# Fitting a minibinder to the strands of a UPF0250 protein

The site on the UPF0250 protein FXF61_03770, from Gammaproteobacteria, posed a mixed chemical problem. Its strands presented greasy side chains among arginines, lysines and serines, so a binder had to cover nonpolar surface without stranding polar groups. Every structure and outcome here came from prediction, and none was measured at the bench.

Target sequence: MTEETVQQPPKIEFPCADYPIKIIGDNCDNFIEVILEVIQRHAPDLDPESVRRRDSSKGRYLSVQICIDAQSVEQLENINRDLRETGIVRMVL

Starting binder, 69 residues: QNYYSFFNITYIEVKKSKSGSKYTIWFEDKNKTHSYEFEMSYEELISIFEEFFPPEIVEILEEQLEEQQ

Predicted starting complex, target first:
């Protein structure tokens, strides 16, 4: 195991096509609607058919993967911040 | 489909921060290593992992975290 800086984002060249954002949060009826609204603010060309969902084994959580064409680290940081501010998102991967 | 296929994880390691408030998790997924930092309780971390990962992976996380206490 290497001792690298653990809090840095992956090194990505931008623009980065088909960048997957994985979101885990509370399994509530409007989860996907809320997540899409947040991401579309920053990536309005989001393809809704790219959305993949999976309930957790006991149904407490929902995992969603959404692909965007990422333009910058700032865009990804803004998406992450806004997702966390919803109160229903527990992890962004 | 099982939960593994969603993440395609071949390696996982967790470290608790010295302050005790954060967990750093390294995943190896499709030959890429990813590092994520989470601020949450131990119980919440384990609860989420139990619902998305096989028991073998959760046991590894629990053992690693116990060794860091």
């Amino acid at each position: 195991m290497t001792e690298e800086t653990v809090q840095q984002p992956p090194k990505i060249e931008f623009p980065c096509a088909d960048y997957p954002i994985k979101i885990i949060g509370d399994n509530c009826d409007n989860f996907i609607e809320v997540i899409l609204e947040v991401i579309q603010r920053h990536a309005p060309d989001l393809d809704p058919e790219s959305v993949r969902r999976r309930d957790s084994s006991k149904g407490r959580y929902l995992s969603v993967q959404i692909c965007i064409d990422a333009q910058s680290v700032e865009q990804l940081e803004n998406i992450n911040r806004d997702l966390r501010e919803t109160g229903i998102v527990r992890m962004v991967l | 489909q099982n939960y593994y296929s969603f993440f395609n994880i071949t390696y996982i390691e967790v470290k608790k921060s010295k302050s005790g408030s954060k967990y750093t998790i390294w995943f190896e997924d499709k030959n890429k290593t990813h590092s994520y930092e989470f601020e949450m309780s131990y119980e919440e971390l384990i609860s989420i992992f139990e619902e998305f990962f096989p028991p073998e992976i959760v046991e590894i996380l629990e053992e690693q975290l116990e060794e860091q206490q």

At the outset, the binder's Phe7, Tyr36 and Phe38 lay against target Leu93. Its helix set Ile48 and Phe49 on target Met91 and Phe52 on target Ile24, while binder Glu44 and Glu51 paired with target Arg90 and Arg60. Each mutant was built on the baseline, the best design up to that point. All swaps were in the binder.

## Mutant 1

With p.Tyr36Trp + p.Glu50Asn, the modelled interface deteriorated. Strand residue Tyr36 had rested on target Leu93, while Glu50, in the helix, only grazed target Ser57. The mutant could not be placed reliably. The larger indole may have fitted poorly, though neither swap was tested alone.

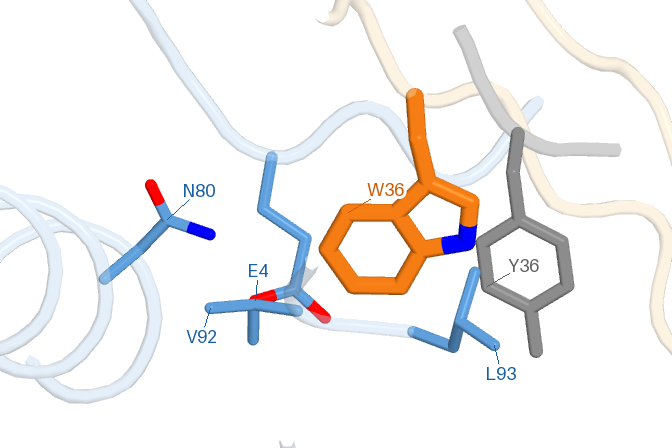
The p.Tyr36Trp swap near target Asn80, Val92 and Leu93, with the old side chain gray, the new one orange and target residues blue. In every panel, a dashed line is a polar contact in that particular model; only those that persist from model to model count as bonds in the text.

## Mutant 2

The helix swaps p.Phe49Gln + p.Glu50Arg + p.Glu51Val scored far below the baseline, and the binding mode became uncertain. Phe49 had covered target Met91, and Glu51 had hydrogen-bonded to the target's Ser56 loop and paired with its Arg60. Losing a ring and two acids, while adding an arginine near a basic loop, plausibly hurt.

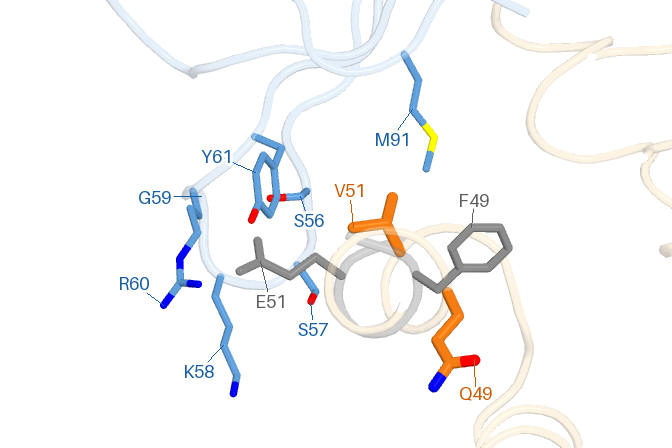
The p.Glu51Val and p.Phe49Gln swaps, overlaid on the earlier pose, with target Ser56, Arg60 and Met91.

## Mutant 3

p.Ser5Trp + p.Glu51Tyr was expected to be a weaker binder. Loop residue Ser5 had no regular partner, whereas tyrosine at 51 gave up the charge that paired with target Arg60. That loss seemed the likelier cause, but no dependable pose emerged to confirm it.

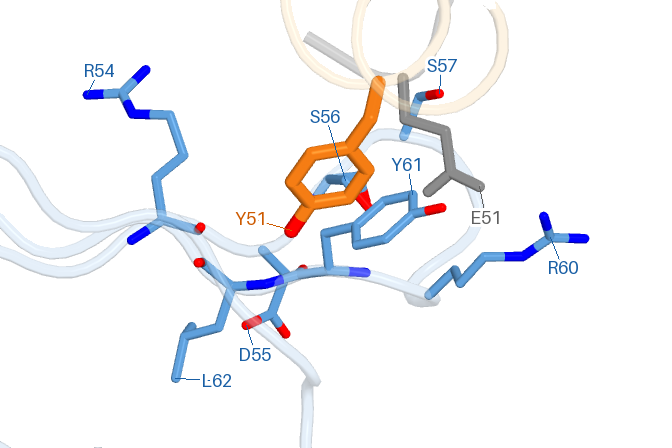
The p.Glu51Tyr swap, superposed on the earlier pose, beside target Ser56, Ser57 and Arg60.

## Mutant 4

The modelled interface deteriorated sharply with p.Glu13Phe + p.Phe52Tyr, leaving the docking unresolved. Strand residue Glu13 had made no lasting contact, but Phe52 had nestled among target Ile24, Ser56, Tyr61 and Ser63. An added hydroxyl may have been hard to bury there.

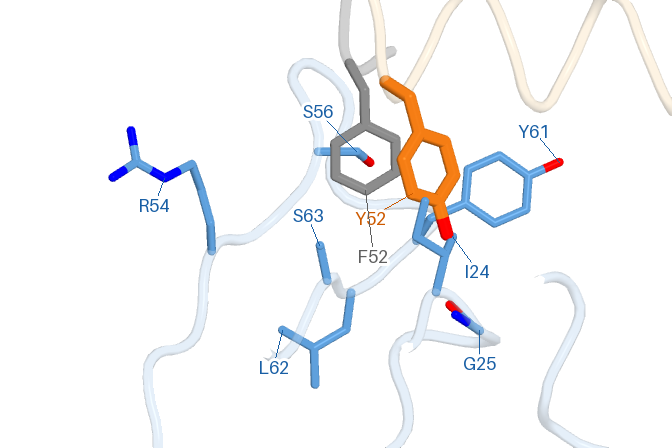
The p.Phe52Tyr swap, placed on the earlier pose, among target Ile24, Tyr61 and Ser63.

## Mutant 5

p.Glu37Thr + p.Phe38Leu scored about level with the baseline and was not kept. Strand position 37 stayed out of contact. As the binder shifted, Leu38 met target Arg90 instead of Met91 and Leu93. Binder Phe27 took over Leu93 and Tyr36 hydrogen-bonded to the target's Val92 backbone, perhaps offsetting the loss of Glu44's salt bridge.

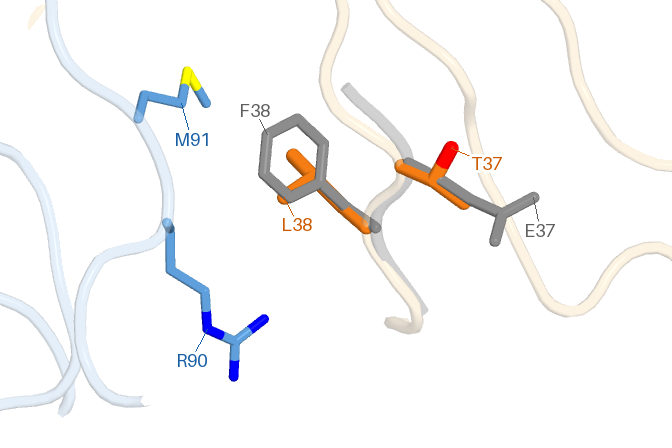
The p.Phe38Leu and p.Glu37Thr swaps near target Arg90 and Met91, with the old binder overlaid on the new pose.

## Mutant 6

p.Glu13Arg + p.Ser47Glu scored above the baseline and replaced it. Helix residue Ser47 had hydrogen-bonded to target Arg60 and Tyr61; glutamate formed a salt bridge with Arg60 and still leaned on Tyr61. Position 13 remained unengaged, making the new charge pair the likelier contributor. The pose also moved, bonding binder Tyr36 to the target's Val92 backbone and separating Glu44 from target Arg90.

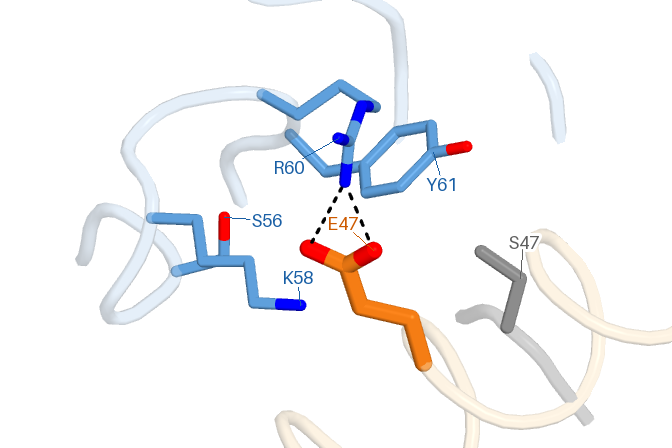
The p.Ser47Glu swap beside target Lys58, Arg60 and Tyr61.

## Mutant 7

Adding p.Tyr36Asn + p.Glu39Arg improved the modelled interface, and both swaps were carried forward. Tyr36 had by then lain against target Arg84 and Leu93. Asparagine gave up the Leu93 and Val92 contacts but hydrogen-bonded to Arg84, suggesting that a compact amide suited this spot. Loop position 39 only brushed target Arg90 either way, while a shift restored binder Glu44's salt bridge to that arginine.

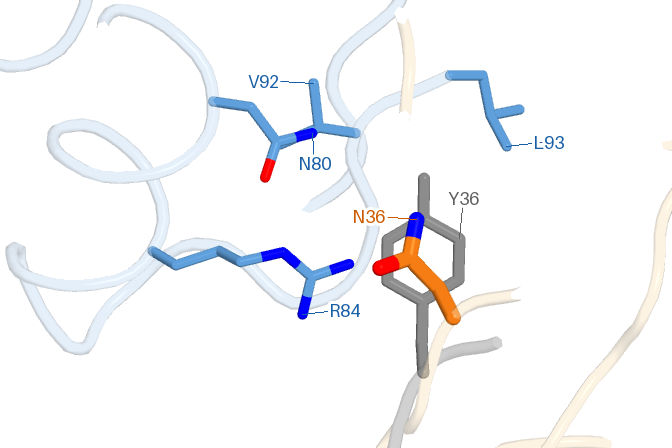
The p.Tyr36Asn swap with target Arg84, Val92 and Leu93.

## Mutant 8

p.Ile48Thr + p.Glu51Ala + p.Phe53Leu was expected to be a much weaker binder, and yielded no trustworthy placement. Ile48 and the loop residue Phe53 had both covered target Ile24 and Met91, and Glu51 had hydrogen-bonded to target Ser57. Shrinking all three probably sacrificed nonpolar cover and polar anchoring together.

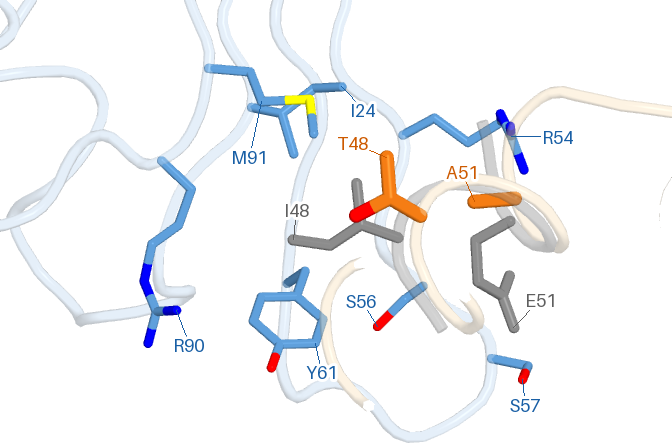
The p.Glu51Ala and p.Ile48Thr swaps, overlaid on the earlier pose, with target Ile24, Ser57 and Met91.

## Mutant 9

The modelled interface improved with p.Ser5Glu + p.Met40Gly, which became the baseline. Ser5 had touched target Pro20 and Met40 target Arg90, yet their replacements merely skimmed target Lys22 and Arg90. The benefit may have been indirect: the binder resettled, Arg39 made a backbone hydrogen bond to target Arg90, and Asn36 reached target Met91 and Val92. Glycine's flexibility perhaps allowed this.

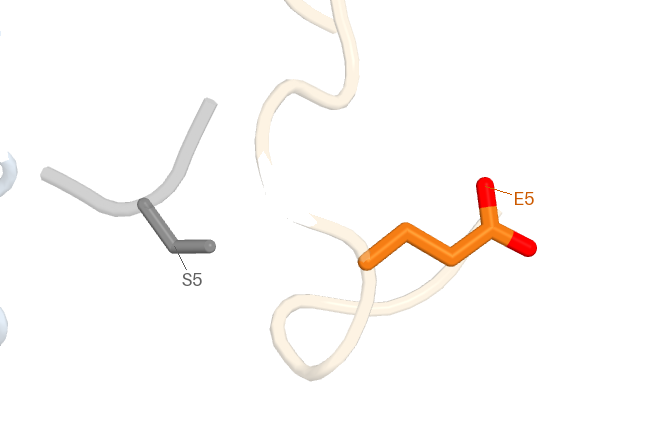
The p.Ser5Glu swap, with the old binder superposed on the new pose and no target residue near enough to draw.

## Mutant 10

p.Lys32Arg + p.Ser35Val + p.Glu37Pro was expected to be a stronger binder and was retained. Glu37 had hardly reached target Arg84, but proline sat against it and hydrogen-bonded to it through the backbone. Proline's rigidity may have held that carbonyl in place. Val35 only grazed Arg84, and loop residue Arg32 stayed loosely near target Tyr19, though no swap could be credited alone.

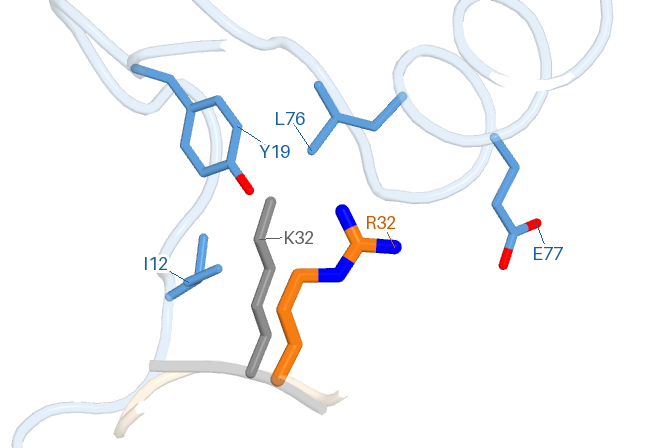
The p.Lys32Arg swap near target Ile12, Tyr19 and Leu76, with the old binder laid over the new pose.

## Mutant 11

The single swap p.Phe7Ile scored above the baseline and was adopted. Phe7 had by now lost its hold on the target, whereas isoleucine settled against target Lys22 and Ile24. The smaller, branched side chain apparently fitted this edge of the patch better. Nearby, binder Glu5 gained a backbone hydrogen bond to target Arg54, and Phe6 left Lys22.

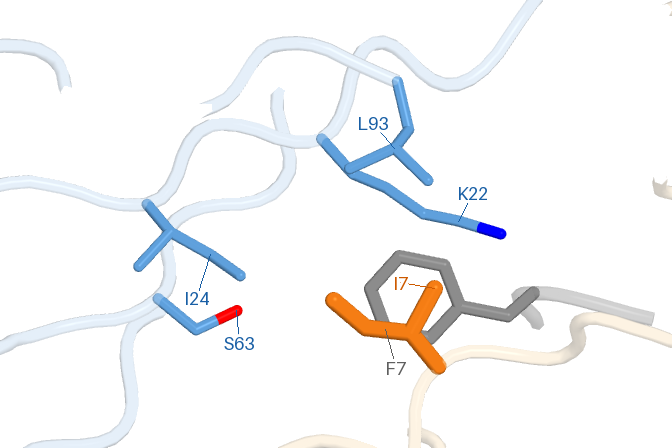
The p.Phe7Ile swap beside target Lys22 and Ile24, with the old binder overlaid on the new pose.

## Mutant 12

With p.Lys30Met + p.Arg32Leu + p.Ser35Val's successor p.Val35Trp, the design scored below the baseline. Loop residue Met30 found target Leu93, but leucine could not make the hydrogen bond that Arg32 formed with target Tyr19 in the baseline, and Trp35 found no partner. Binder Ile7 also left target Ile24, and Glu5 lost target Arg54. The new greasy contact evidently did not compensate.

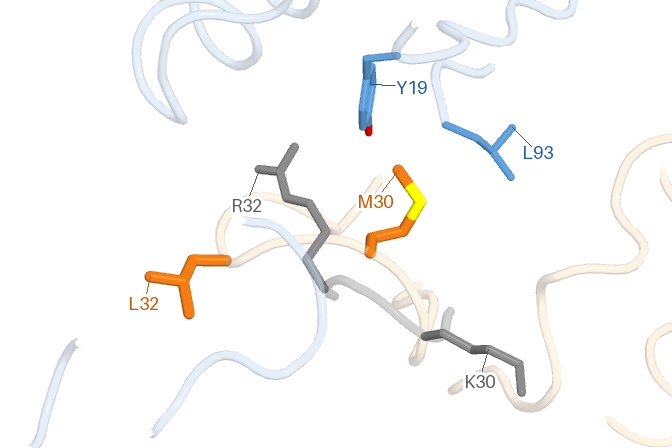
The p.Arg32Leu and p.Lys30Met swaps near target Tyr19 and Leu93, with the old binder placed on the new pose.

## Mutant 13

p.Ser17Leu + p.His34Ala made the modelled interface deteriorate. Loop position 17 never engaged the target, but strand residue His34 had lain on target Leu93, which alanine was probably too short to reach. Again the binder's Glu5 and Ile7 slipped from target Arg54 and Ile24.

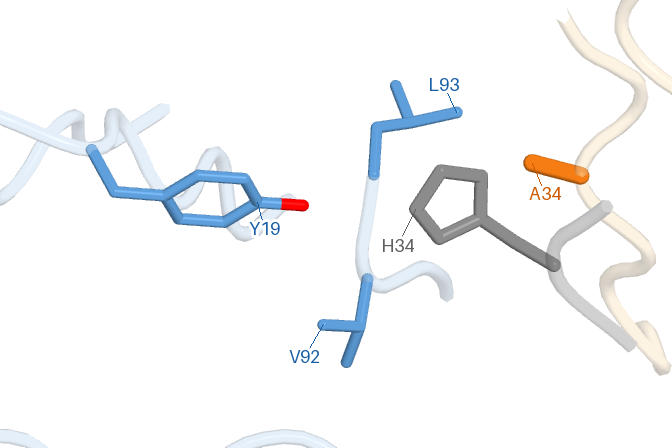
The p.His34Ala swap with target Tyr19, Val92 and Leu93.

## Mutant 14

The loop swaps p.Asp29Met + p.Asn31Asp scored far below the baseline. Local contacts did not explain this: position 29 stayed free, and Asp31 touched target Ile12 as asparagine had. Elsewhere, binder His34 left target Leu93, and Glu5 and Ile7 slipped as before, so the loop's shape may have changed.

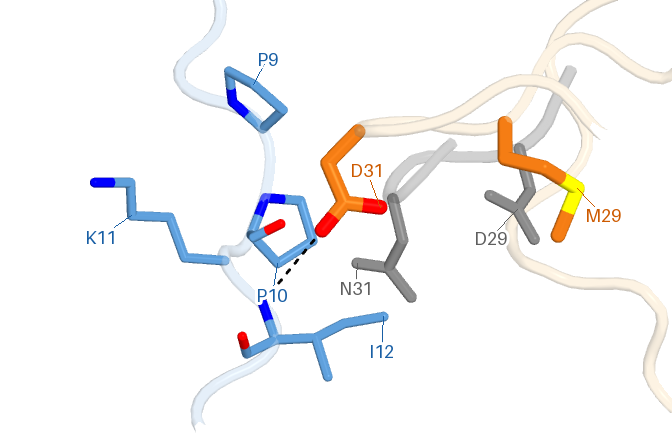
The p.Asn31Asp and p.Asp29Met swaps near target Pro10 and Ile12, with the old binder overlaid on the new pose.

## Mutant 15

A much weaker binder was predicted for p.Phe38Leu + p.Phe53Ile, whose position on the target was left in doubt. Phe38 had covered target Arg90 and Met91, and Phe53 had spanned target Ile24, Met91 and Leu93. Leucine at 38 had been tolerated in mutant 5, pointing toward the lost ring at 53, although the pose had since changed.

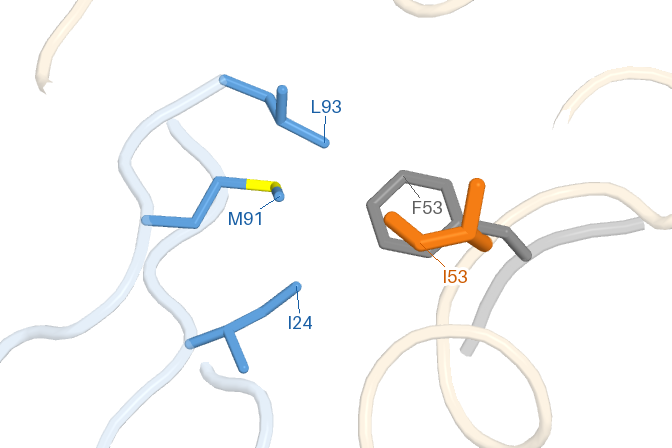
The p.Phe53Ile swap among target Ile24, Met91 and Leu93.

## Mutant 16

Under p.Phe27Tyr + p.Phe38Leu + p.Leu45Ile, the modelled interface deteriorated badly. Strand residue Tyr27 kept target Met91 and Leu93 and added a hydrogen bond to the target's Val92 backbone. Leu38 kept its predecessor's partners, and helix position 45 lost only a faint touch on Met91. However, the binder moved, and its Glu5, Ile7 and His34 lost target Arg54, Ile24 and Leu93 respectively. Altered packing within the binder may have been responsible.

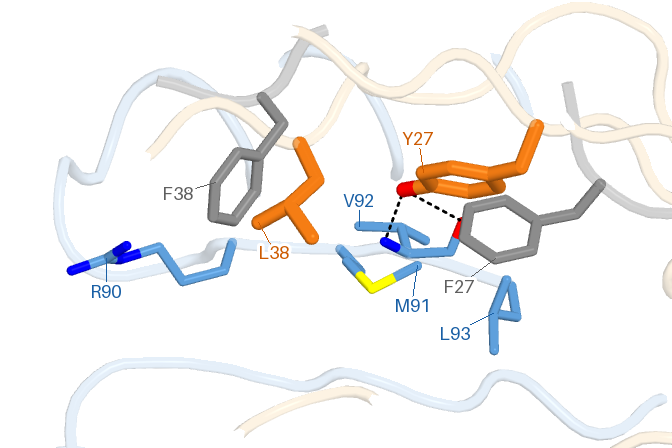
The p.Phe27Tyr and p.Phe38Leu swaps beside target Arg90, Met91, Val92 and Leu93.

## What this target asked of a binder

The best design was mutant 11, which also carried the swaps of mutants 6, 7, 9 and 10. It scored far above the start, with a confidently predicted interface.

Final binder: QNYYEFINITYIRVKKSKSGSKYTIWFEDKNRTHVNPFRGSYEELIEIFEEFFPPEIVEILEEQLEEQQ

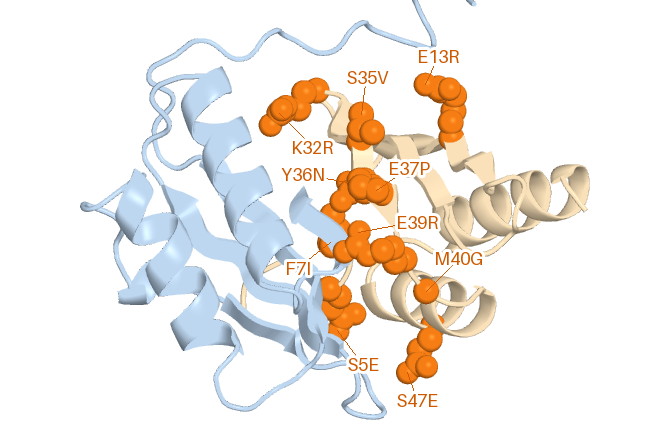
The final complex, target pale blue and binder pale orange, with side chains that differ from the start as orange spheres.

The predictions favored a nonpolar core over target Ile24, Met91 and Leu93, supplied by binder phenylalanines at 27, 38, 49, 52 and 53 and isoleucines at 7 and 48, with His34 also on Leu93. Around it they favored acids at binder 44 and 47, facing target Arg90 and Arg60, and Glu51 against the target's serine loop. Binder Asn36 and Pro37 suited target Arg84, and Arg32 offered a hydrogen bond to target Tyr19.

They disfavored mutants that removed Glu51 or Phe53, added hydroxyls to core rings, or reworked binder positions 29 to 34, although such swaps always came in combination. Extra bulk was no dependable gain, and a new contact counted for little when established ones were lost.